The problem here was to fit a nanobody, a small single-domain antibody, against a helical surface of the transposon-encoded protein TnpV from Selenomonas. Both the structures and the verdicts on binding below came from computation; nothing was measured at the bench. Residues are numbered sequentially along each chain.

Target, TnpV: MPTGTEHGYWRSICKKYMQEQRADDWRYLLKIGRTDTFLNVVDQKFYEKEYSVPMEEYGVTEELKAKDPMAWIQCYNQVRAQIKERCSRTWKIFAQAMLIYSKRQESKLS

Starting nanobody: QVQLQESGGGLVQAGGSLRLSCAASGSISSSTVMGWYRQAPGKQREFVAISVDGSTDYAGSVKGRFTISRDNAKNTVYLQMNSLEPEDTAVYYCNVLRNLDAYWGQGTQVTVSA

The two are predicted to dock like this:
Amino acid sequence: MPTGTEHGYWRSICKKYMQEQRADDWRYLLKIGRTDTFLNVVDQKFYEKEYSVPMEEYGVTEELKAKDPMAWIQCYNQVRAQIKERCSRTWKIFAQAMLIYSKRQESKLS
Amino acid sequence: QVQLQESGGGLVQAGGSLRLSCAASGSISSSTVMGWYRQAPGKQREFVAISVDGSTDYAGSVKGRFTISRDNAKNTVYLQMNSLEPEDTAVYYCNVLRNLDAYWGQGTQVTVSA
Repeated sequence: MPTGTEHGYWRSICKKYMQEQRADDWRYLLKIGRTDTFLNVVDQKFYEKEYSVPMEEYGVTEELKAKDPMAWIQCYNQVRAQIKERCSRTWKIFAQAMLIYSKRQESKLS
Repeated sequence: QVQLQESGGGLVQAGGSLRLSCAASGSISSSTVMGWYRQAPGKQREFVAISVDGSTDYAGSVKGRFTISRDNAKNTVYLQMNSLEPEDTAVYYCNVLRNLDAYWGQGTQVTVSA
């Protein structure tokens, strides 16, 4: 079982950010009924990004796991922490882009 | 894998203007997310402006004063900053989002004196 980020983590921090620092945008998403869709897209994308990283490139290999399981766990957890920190610098940017697309869809030509 | 270089920062008096530039290495398309963020001393980095697919958005505090634009042929994004206030003093960072990875420049200092 992997350790690290749970499902819903990115959704939760994105919701707080929107409510606290992007209140006008959040009210707009509420008005059009898109809050859950918006938050779930952010969460799904960043959960998938975290768990799609090729861990073997960081030394988290089946060979290490077989030879030294404790070292494998420590390496795995360290790499997961680094991936989560990198994603923490990125999710707001992705959320901003998704807001643009949400606004564009509502203003489509008739 | 994307390298970014900001330029155009400096010292300006309140009410003045500056234009920041950011050149990106590699191939940039209109669907590439590009933007500007800033960080004042003792504060967290905050959103300023974003551009993707011909659309833009701004933080409320800069809307109407700042304009993001881009030249995709030159792989460059710009930030025109007008009616500058001392509260705009910060290091300004250019950003590109590609494959859900963020790439940042080294930043350019903007200082607005009263």

The site mixed two kinds of chemistry. Along the target's helices ran a greasy strip, I93, F94, A97 and I100, with Y101 at one end. Around it stood positive charges: K45, K49, K103, R22 and R104, with a lone acidic residue, D25, among them. A binder therefore had to bury nonpolar side chains on the strip while satisfying, or at least not offending, the charged rim.

The starting nanobody did some of both. In its third loop (CDR3), L97 and L100 lay against the strip, and D101 formed a salt bridge with the target's K49. In its second loop (CDR2), I50 and V52 covered I100, D53 hydrogen-bonded to Y101, and D57 paired with R22 and K103. V33 in the first loop (CDR1) touched A97. Each design below was compared with the current lead, which at first was this nanobody.

## Design 1: I50T

This replacement put threonine at I50 in CDR2. Predicted binding to the target stayed about level, and the lead was unchanged. The isoleucine had rested on the target's Q96, A97 and I100; the threonine kept Q96 and I100 but lost A97. Threonine is smaller and more polar, yet the remaining contacts apparently sufficed.

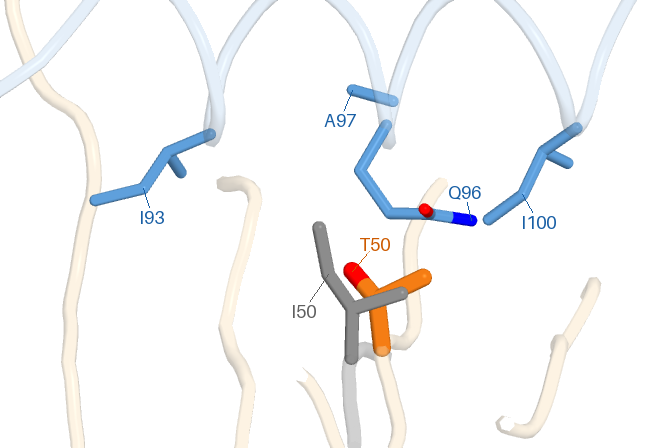
Close-up of I50T, with the old side chain in gray, the new one in orange, and the target's I93, Q96, A97 and I100 in blue. Only one of the repeated predictions is pictured each time, with dashes for its possible hydrogen bonds; the description keeps to bonds found in a majority of the models.

## Design 2: S55G

Here glycine replaced S55, also in CDR2. What it produced, where the target was concerned, was tighter predicted binding, and S55G was carried forward in the new lead. Before and after, residue 55 made only glancing contact with I100 and R104. Nearby, the binder's V52 gained a contact with Y101, while N95 lost one with I93. These small shifts do not clearly explain the gain.

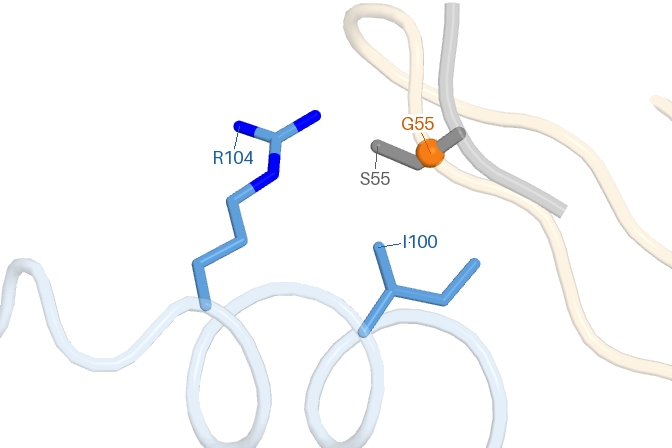
Close-up of S55G beside the target's I100 and R104.

## Design 3: L97H

In CDR3, histidine replaced L97. For the binder carrying it, association with the target was predicted to be strongly disfavored relative to the current lead, which stood. The leucine had nestled against T90, I93 and F94. With histidine, the model settled on no dependable placement, so no new contacts can be read. A likely reason is that a more polar ring suits this greasy patch poorly.

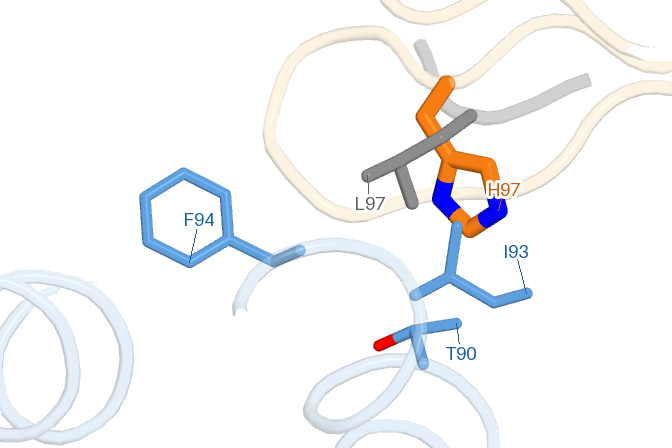
Close-up of L97H beside the target's T90, I93 and F94.

## Design 4: L100A

Alanine replaced L100, another CDR3 leucine. Predicted binding went down, and by a large margin; the lead was kept. The leucine had covered K45, F46, K49 and F94. The alanine still touched K45 and F46, and its backbone hydrogen-bonded to K49, but contact with F94 was gone. Elsewhere, D57 lost its salt bridge with K103 and L97 its contact with T90. Presumably the short side chain buried too little nonpolar surface.

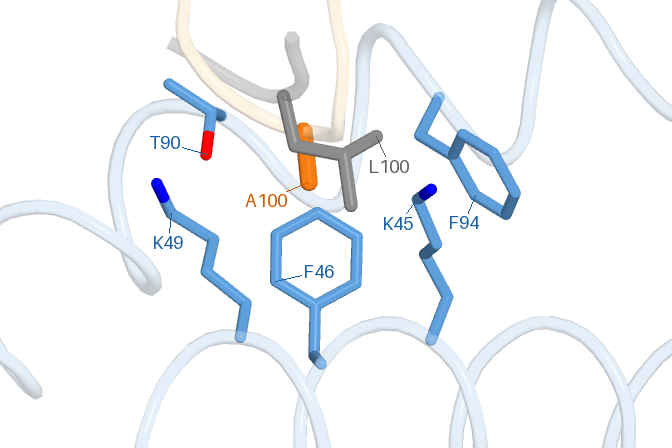
Close-up of L100A beside the target's K45, F46, K49, T90 and F94.

## Design 5: V52I + D53E

Two CDR2 neighbors changed together, V52 to isoleucine and D53 to glutamate. Interaction with the target was predicted to be plainly disfavoured, and neither replacement was kept. I52 held the valine's contacts with A97, I100 and Y101 but lost its backbone hydrogen bond to R104. D53 had hydrogen-bonded to Y101 and, through its backbone, to R104; E53 merely grazed Y101. The longer acid may not have fitted where the shorter one did, though the pair cannot be separated.

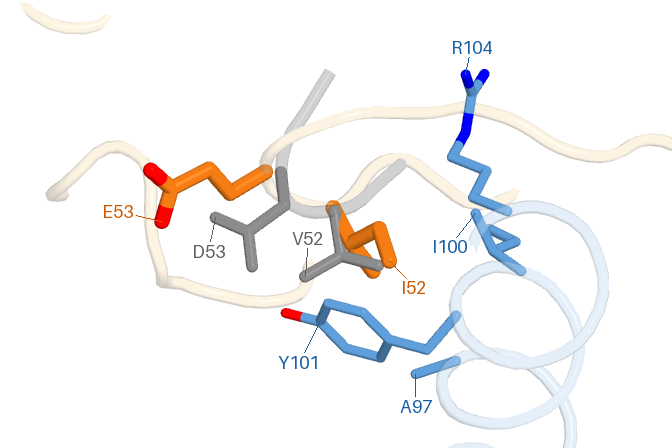
Close-up of V52I and D53E beside the target's A97, I100, Y101 and R104.

## Design 6: V33T + T56P

Threonine replaced V33 in CDR1, and proline replaced T56 in CDR2. In terms of predicted binding, the pair was a long step backward from the current lead, which remained. V33 had sat against A97, and T56 had only brushed I100. The model gave no reliable arrangement for the variant. Threonine is more polar than valine and proline stiffens a backbone, so either could have contributed; the data do not say which.

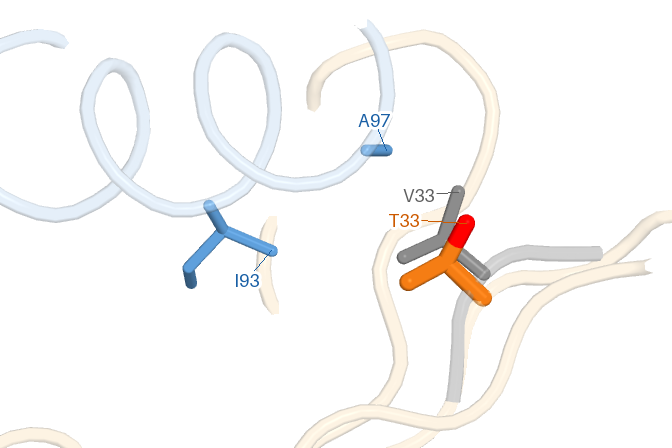
Close-up of V33T beside the target's I93 and A97.

## Design 7: N99D

Aspartate replaced N99 in CDR3. Predicted binding held about level, and the lead did not change. Both side chains made only marginal contact with K49, while the backbone of the binder's L100 gained a hydrogen bond to T90. A negative charge near a lysine might be expected to help, but at this fringe position it seemingly had little to act on.

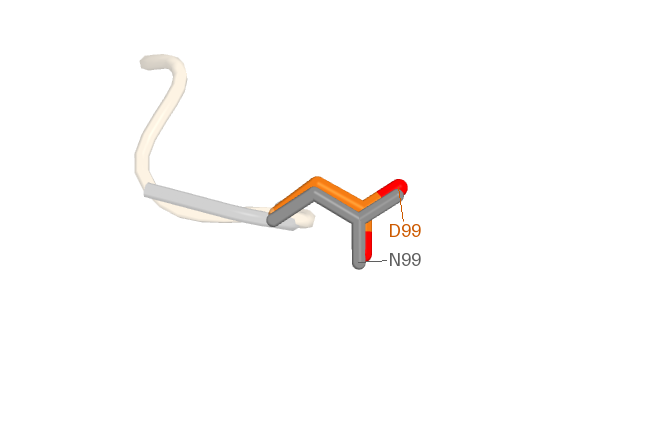
Close-up of N99D, where no target residue lies close enough to be drawn.

## Design 8: L97E + A102L

Two CDR3 positions changed: L97 to glutamate and A102 to leucine. The result was much weaker predicted binding, and the lead stood. L97 had lain on T90, I93 and F94; A102 had lightly touched R89, T90 and I93. No trustworthy pose emerged. A charged side chain is a poor match for the nonpolar patch under L97, which fits the earlier histidine result, but the share owed to A102L is unknown.

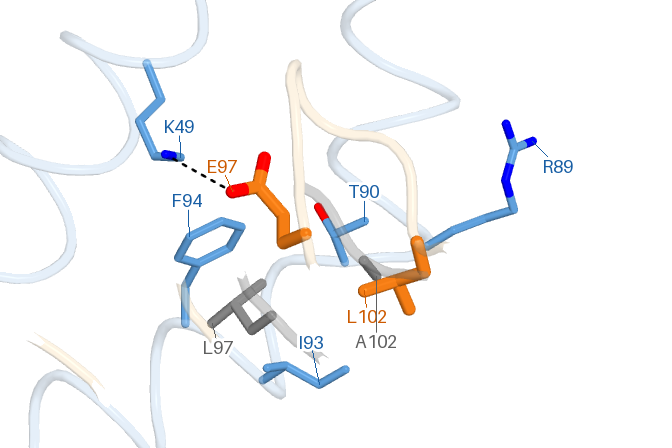
Close-up of L97E and A102L beside the target's K49, R89, T90, I93 and F94.

## Design 9: D101Y + A102H

Next, tyrosine replaced D101 and histidine replaced A102, both in CDR3. The association with the target was predicted to be heavily disfavored against the current lead, which was retained. D101 had formed a salt bridge with K49, and A102 had made slight contact with R89, T90 and I93. The variant's placement was too uncertain to interpret. Tyrosine cannot supply the lost negative charge, a plausible part of the cost, though A102H changed as well.

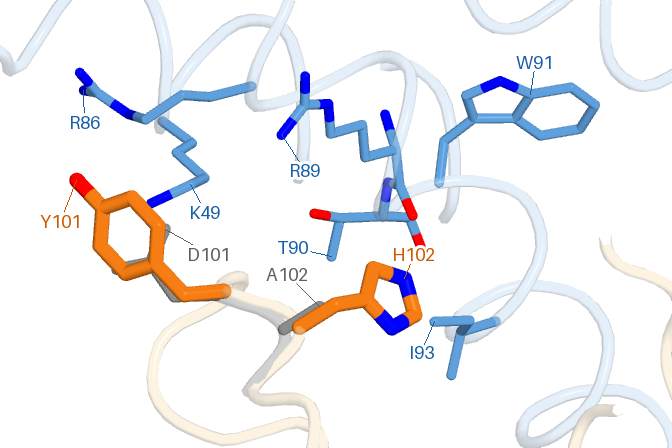
Close-up of D101Y and A102H, laid onto the earlier design's pose, beside the target's K49, R86, R89, T90, W91 and I93.

## Design 10: D57G + N99K

Glycine replaced D57 in CDR2, and lysine replaced N99 in CDR3. Predicted binding fell sharply, so neither was adopted. D57 had paired with R22 and K103 and rested on I100, despite sitting near the like-charged D25. G57 only skimmed I100. K99 gained a backbone hydrogen bond to K49, and N95 a contact with I93. The loss of D57's side chain and the new positive charge near K49 are both suspects.

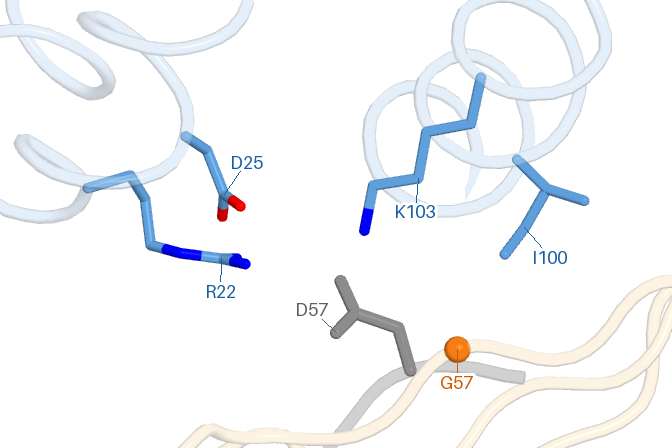
Close-up of D57G beside the target's R22, D25, I100 and K103.

## Design 11: D53E + D57L

Both CDR2 aspartates changed, D53 to glutamate and D57 to leucine. Under this variant, interaction with the target was predicted to be severely disfavoured; the lead stayed. E53 kept the backbone hydrogen bond to R104 but lost Y101. L57 gave up the salt bridges with R22 and K103, resting instead on Q96 and I100. The lost polar contacts probably mattered, but this design cannot say at which position.

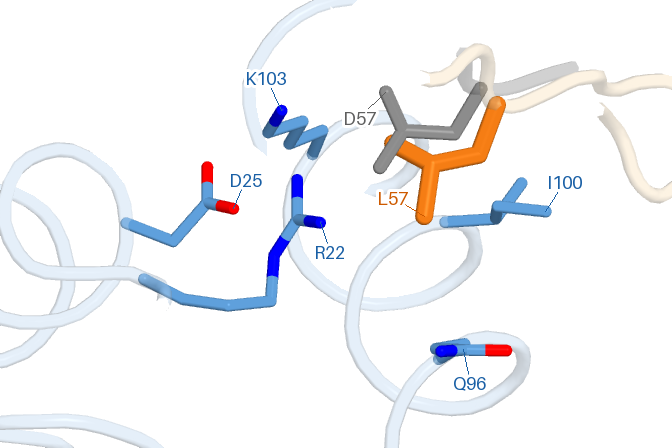
Close-up of D57L beside the target's R22, D25, Q96, I100 and K103.

## Design 12: G55L + D57Y

Leucine replaced G55 and tyrosine replaced D57, both in CDR2. In predicted binding this was a large step backward from the current lead, which held. G55 had barely met I100 and R104, while D57 carried the salt bridges with R22 and K103. The model could not seat the variant convincingly. Two bulky side chains in place of smaller ones may have crowded the loop, but neither was tried alone.

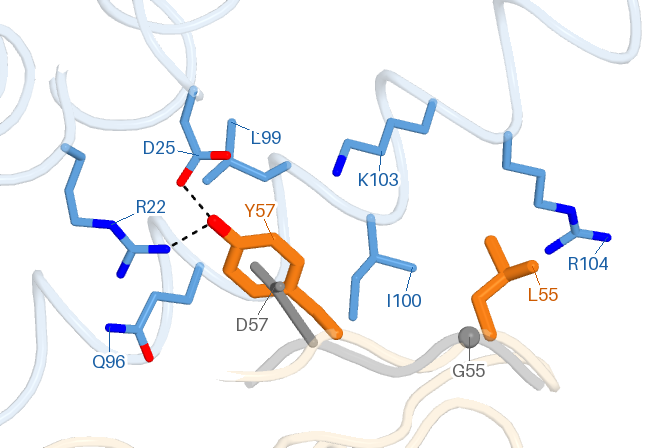
Close-up of G55L and D57Y beside the target's R22, D25, Q96, L99, I100, K103 and R104.

## Design 13: D57G

Glycine at D57 was now tested by itself. Predicted binding dropped steeply, and the lead was unchanged. The salt bridges with R22 and K103 vanished, leaving faint contact with I100, and D53 lost its backbone hydrogen bond to R104. Glycine offers neither charge nor side-chain surface, which probably explains the loss. The same replacement was therefore enough to account for a large drop in Design 10, whatever N99K did.

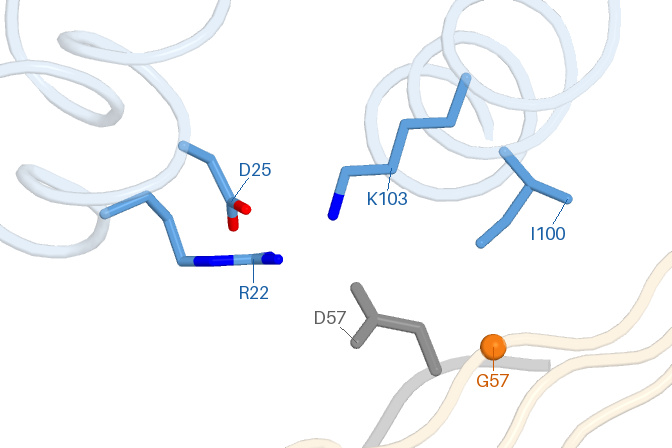
Close-up of D57G tested alone, beside the target's R22, D25, I100 and K103.

## Design 14: D53R + G55T

Arginine replaced D53 and threonine replaced G55 in CDR2. Together they produced far weaker predicted binding, and the lead remained. D53 had bonded to Y101 and R104; G55 had made only passing contact with I100 and R104. No settled pose was found. Arginine reverses the charge beside the target's own R104, so repulsion is a reasonable suspicion, with the effect of G55T unresolved.

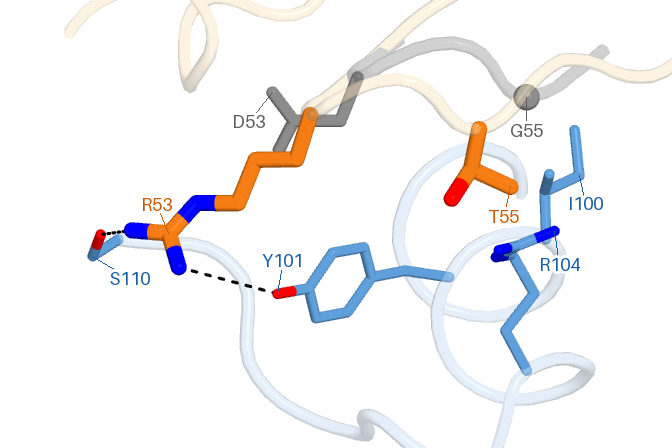
Close-up of D53R and G55T beside the target's I100, Y101, R104 and S110.

## Design 15: T56V

Valine replaced T56 in CDR2. The variant was predicted to be on par with the current lead, which was not displaced. Threonine and valine alike made only a slight contact with I100, though N95 gained one with I93. The two side chains are similar in size, and position 56 seems to sit too far out for the difference in polarity to count.

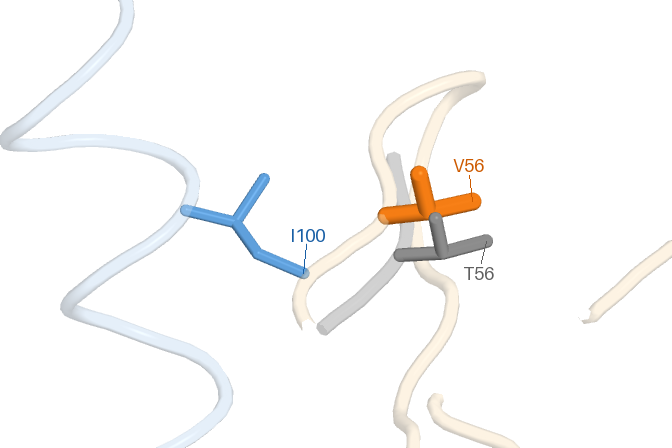
Close-up of T56V beside the target's I100.

## Design 16: V52L + D53E

Leucine replaced V52 and glutamate replaced D53. Predicted binding went down a long way, and the lead was kept. V52 had covered A97, I100 and Y101, with a backbone hydrogen bond to R104, and D53 had bonded to Y101 and R104. The variant had no dependable pose. Both side chains grew longer, perhaps too long for this close-packed spot, but the two effects remain entangled.

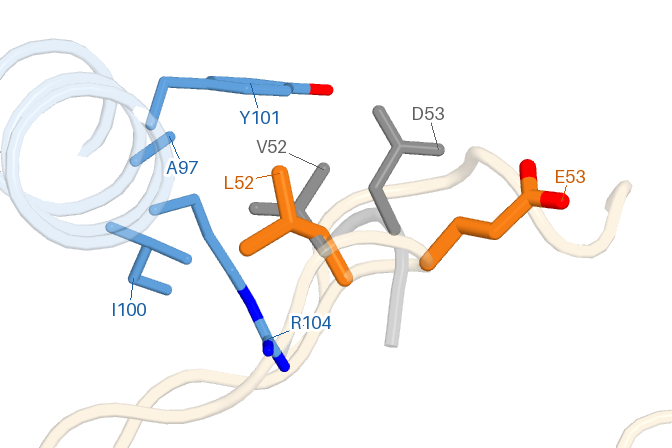
Close-up of V52L and D53E beside the target's A97, I100, Y101 and R104.

## Design 17: V33I + D57L

Isoleucine replaced V33 in CDR1, and leucine replaced D57 in CDR2. Interaction with the target was predicted to be favoured, and both replacements joined S55G in the new lead. I33 kept the contact with A97. L57 surrendered the salt bridges but lay on Q96, L99 and I100. Y37 also gained Q96, and the backbone of L100 gained T90. Nonpolar burial may have repaid the lost charge pairs, though V33I could share the credit. Leucine at 57 was thus not ruled out by its failure beside D53E.

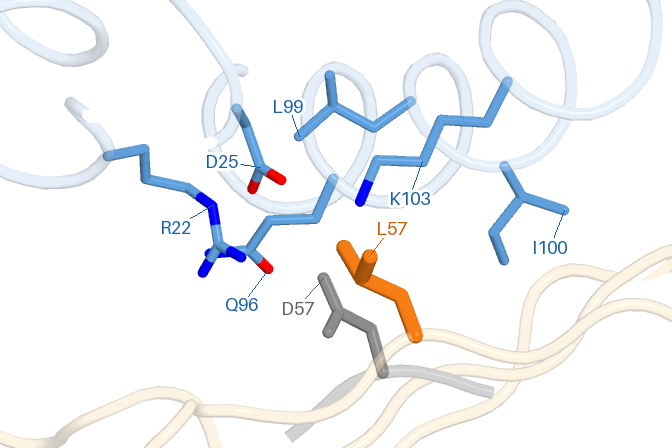
Close-up of D57L beside the target's R22, D25, Q96, L99, I100 and K103.

## Design 18: D53W + G55A

Tryptophan replaced D53 and alanine replaced G55. In predicted binding, the pair was a large step backward from the current lead, which stood. W53 lay on A97 and Y101 and kept the backbone hydrogen bond to R104, but the aspartate's hydrogen bond to Y101 was gone. I50 gained I100, while Y37 lost Q96 and V52 lost Y101. The added aromatic surface evidently did not compensate; how much A55 contributed is unclear.

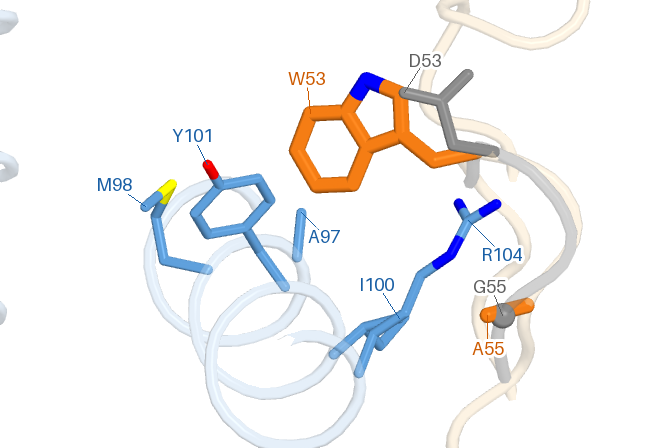
Close-up of D53W and G55A beside the target's A97, M98, I100, Y101 and R104.

## Design 19: S29T + D101E

Threonine replaced S29 in CDR1, and glutamate replaced D101 in CDR3. Predicted binding rose, and both replacements entered the lead. Residue 29 had no steady contact with the target either way. D101 had paired with K49 and R86; E101 kept only K49. L100's backbone hydrogen bond moved from T90 to K49, and Y37 lost its contact with Q96. Glutamate preserves the negative charge, but the contacts do not explain why the design improved.

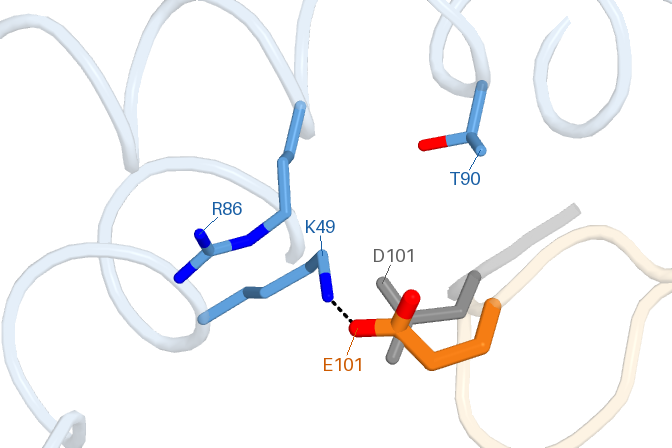
Close-up of D101E beside the target's K49, R86 and T90.

## The best design and what the site wants

The last lead was the best overall, predicted to bind far better than the starting nanobody. It carried S29T, V33I, S55G, D57L and D101E.

Final nanobody: QVQLQESGGGLVQAGGSLRLSCAASGSITSSTIMGWYRQAPGKQREFVAISVDGGTLYAGSVKGRFTISRDNAKNTVYLQMNSLEPEDTAVYYCNVLRNLEAYWGQGTQVTVSA

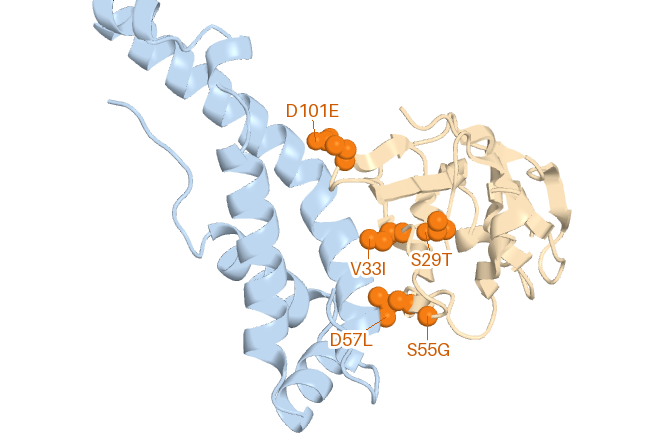
The whole final complex, with the target in pale blue, the binder in pale orange, and the side chains that differ from the start as orange spheres.

The predictions favor a binder that keeps its nonpolar core on the target's helices. L97, over T90, I93 and F94, and L100, over K45, F46, K49 and F94, carry much of the interface. Both want a large nonpolar side chain: histidine at 97 and alanine at 100 were each costly alone. I50 was more forgiving, since threonine did about as well. At 33, a nonpolar residue against A97 is the safer choice, though both replacements there came with partners.

D53 is best left as aspartate, bonded to Y101 and R104. Glutamate, arginine and tryptophan all accompanied losses, always alongside another change. V52 is likewise best kept, although its replacements were tried only beside D53E.

Position 57 needs a side chain that does some work. Aspartate reached R22 and K103, and leucine covered Q96, L99 and I100 in the best design, whereas glycine alone lost heavily. At 55, glycine improved on serine, and larger residues appeared only in losing pairs. At 101, a negative charge facing K49 is favored, with glutamate arriving in a winning pair and tyrosine in a losing one. Positions 56 and 99 offered little leverage, as valine and aspartate there changed almost nothing.

What to avoid, then, is polar or charged groups over the I93 and F94 patch, lost side-chain contact at 57, and disturbance of D53.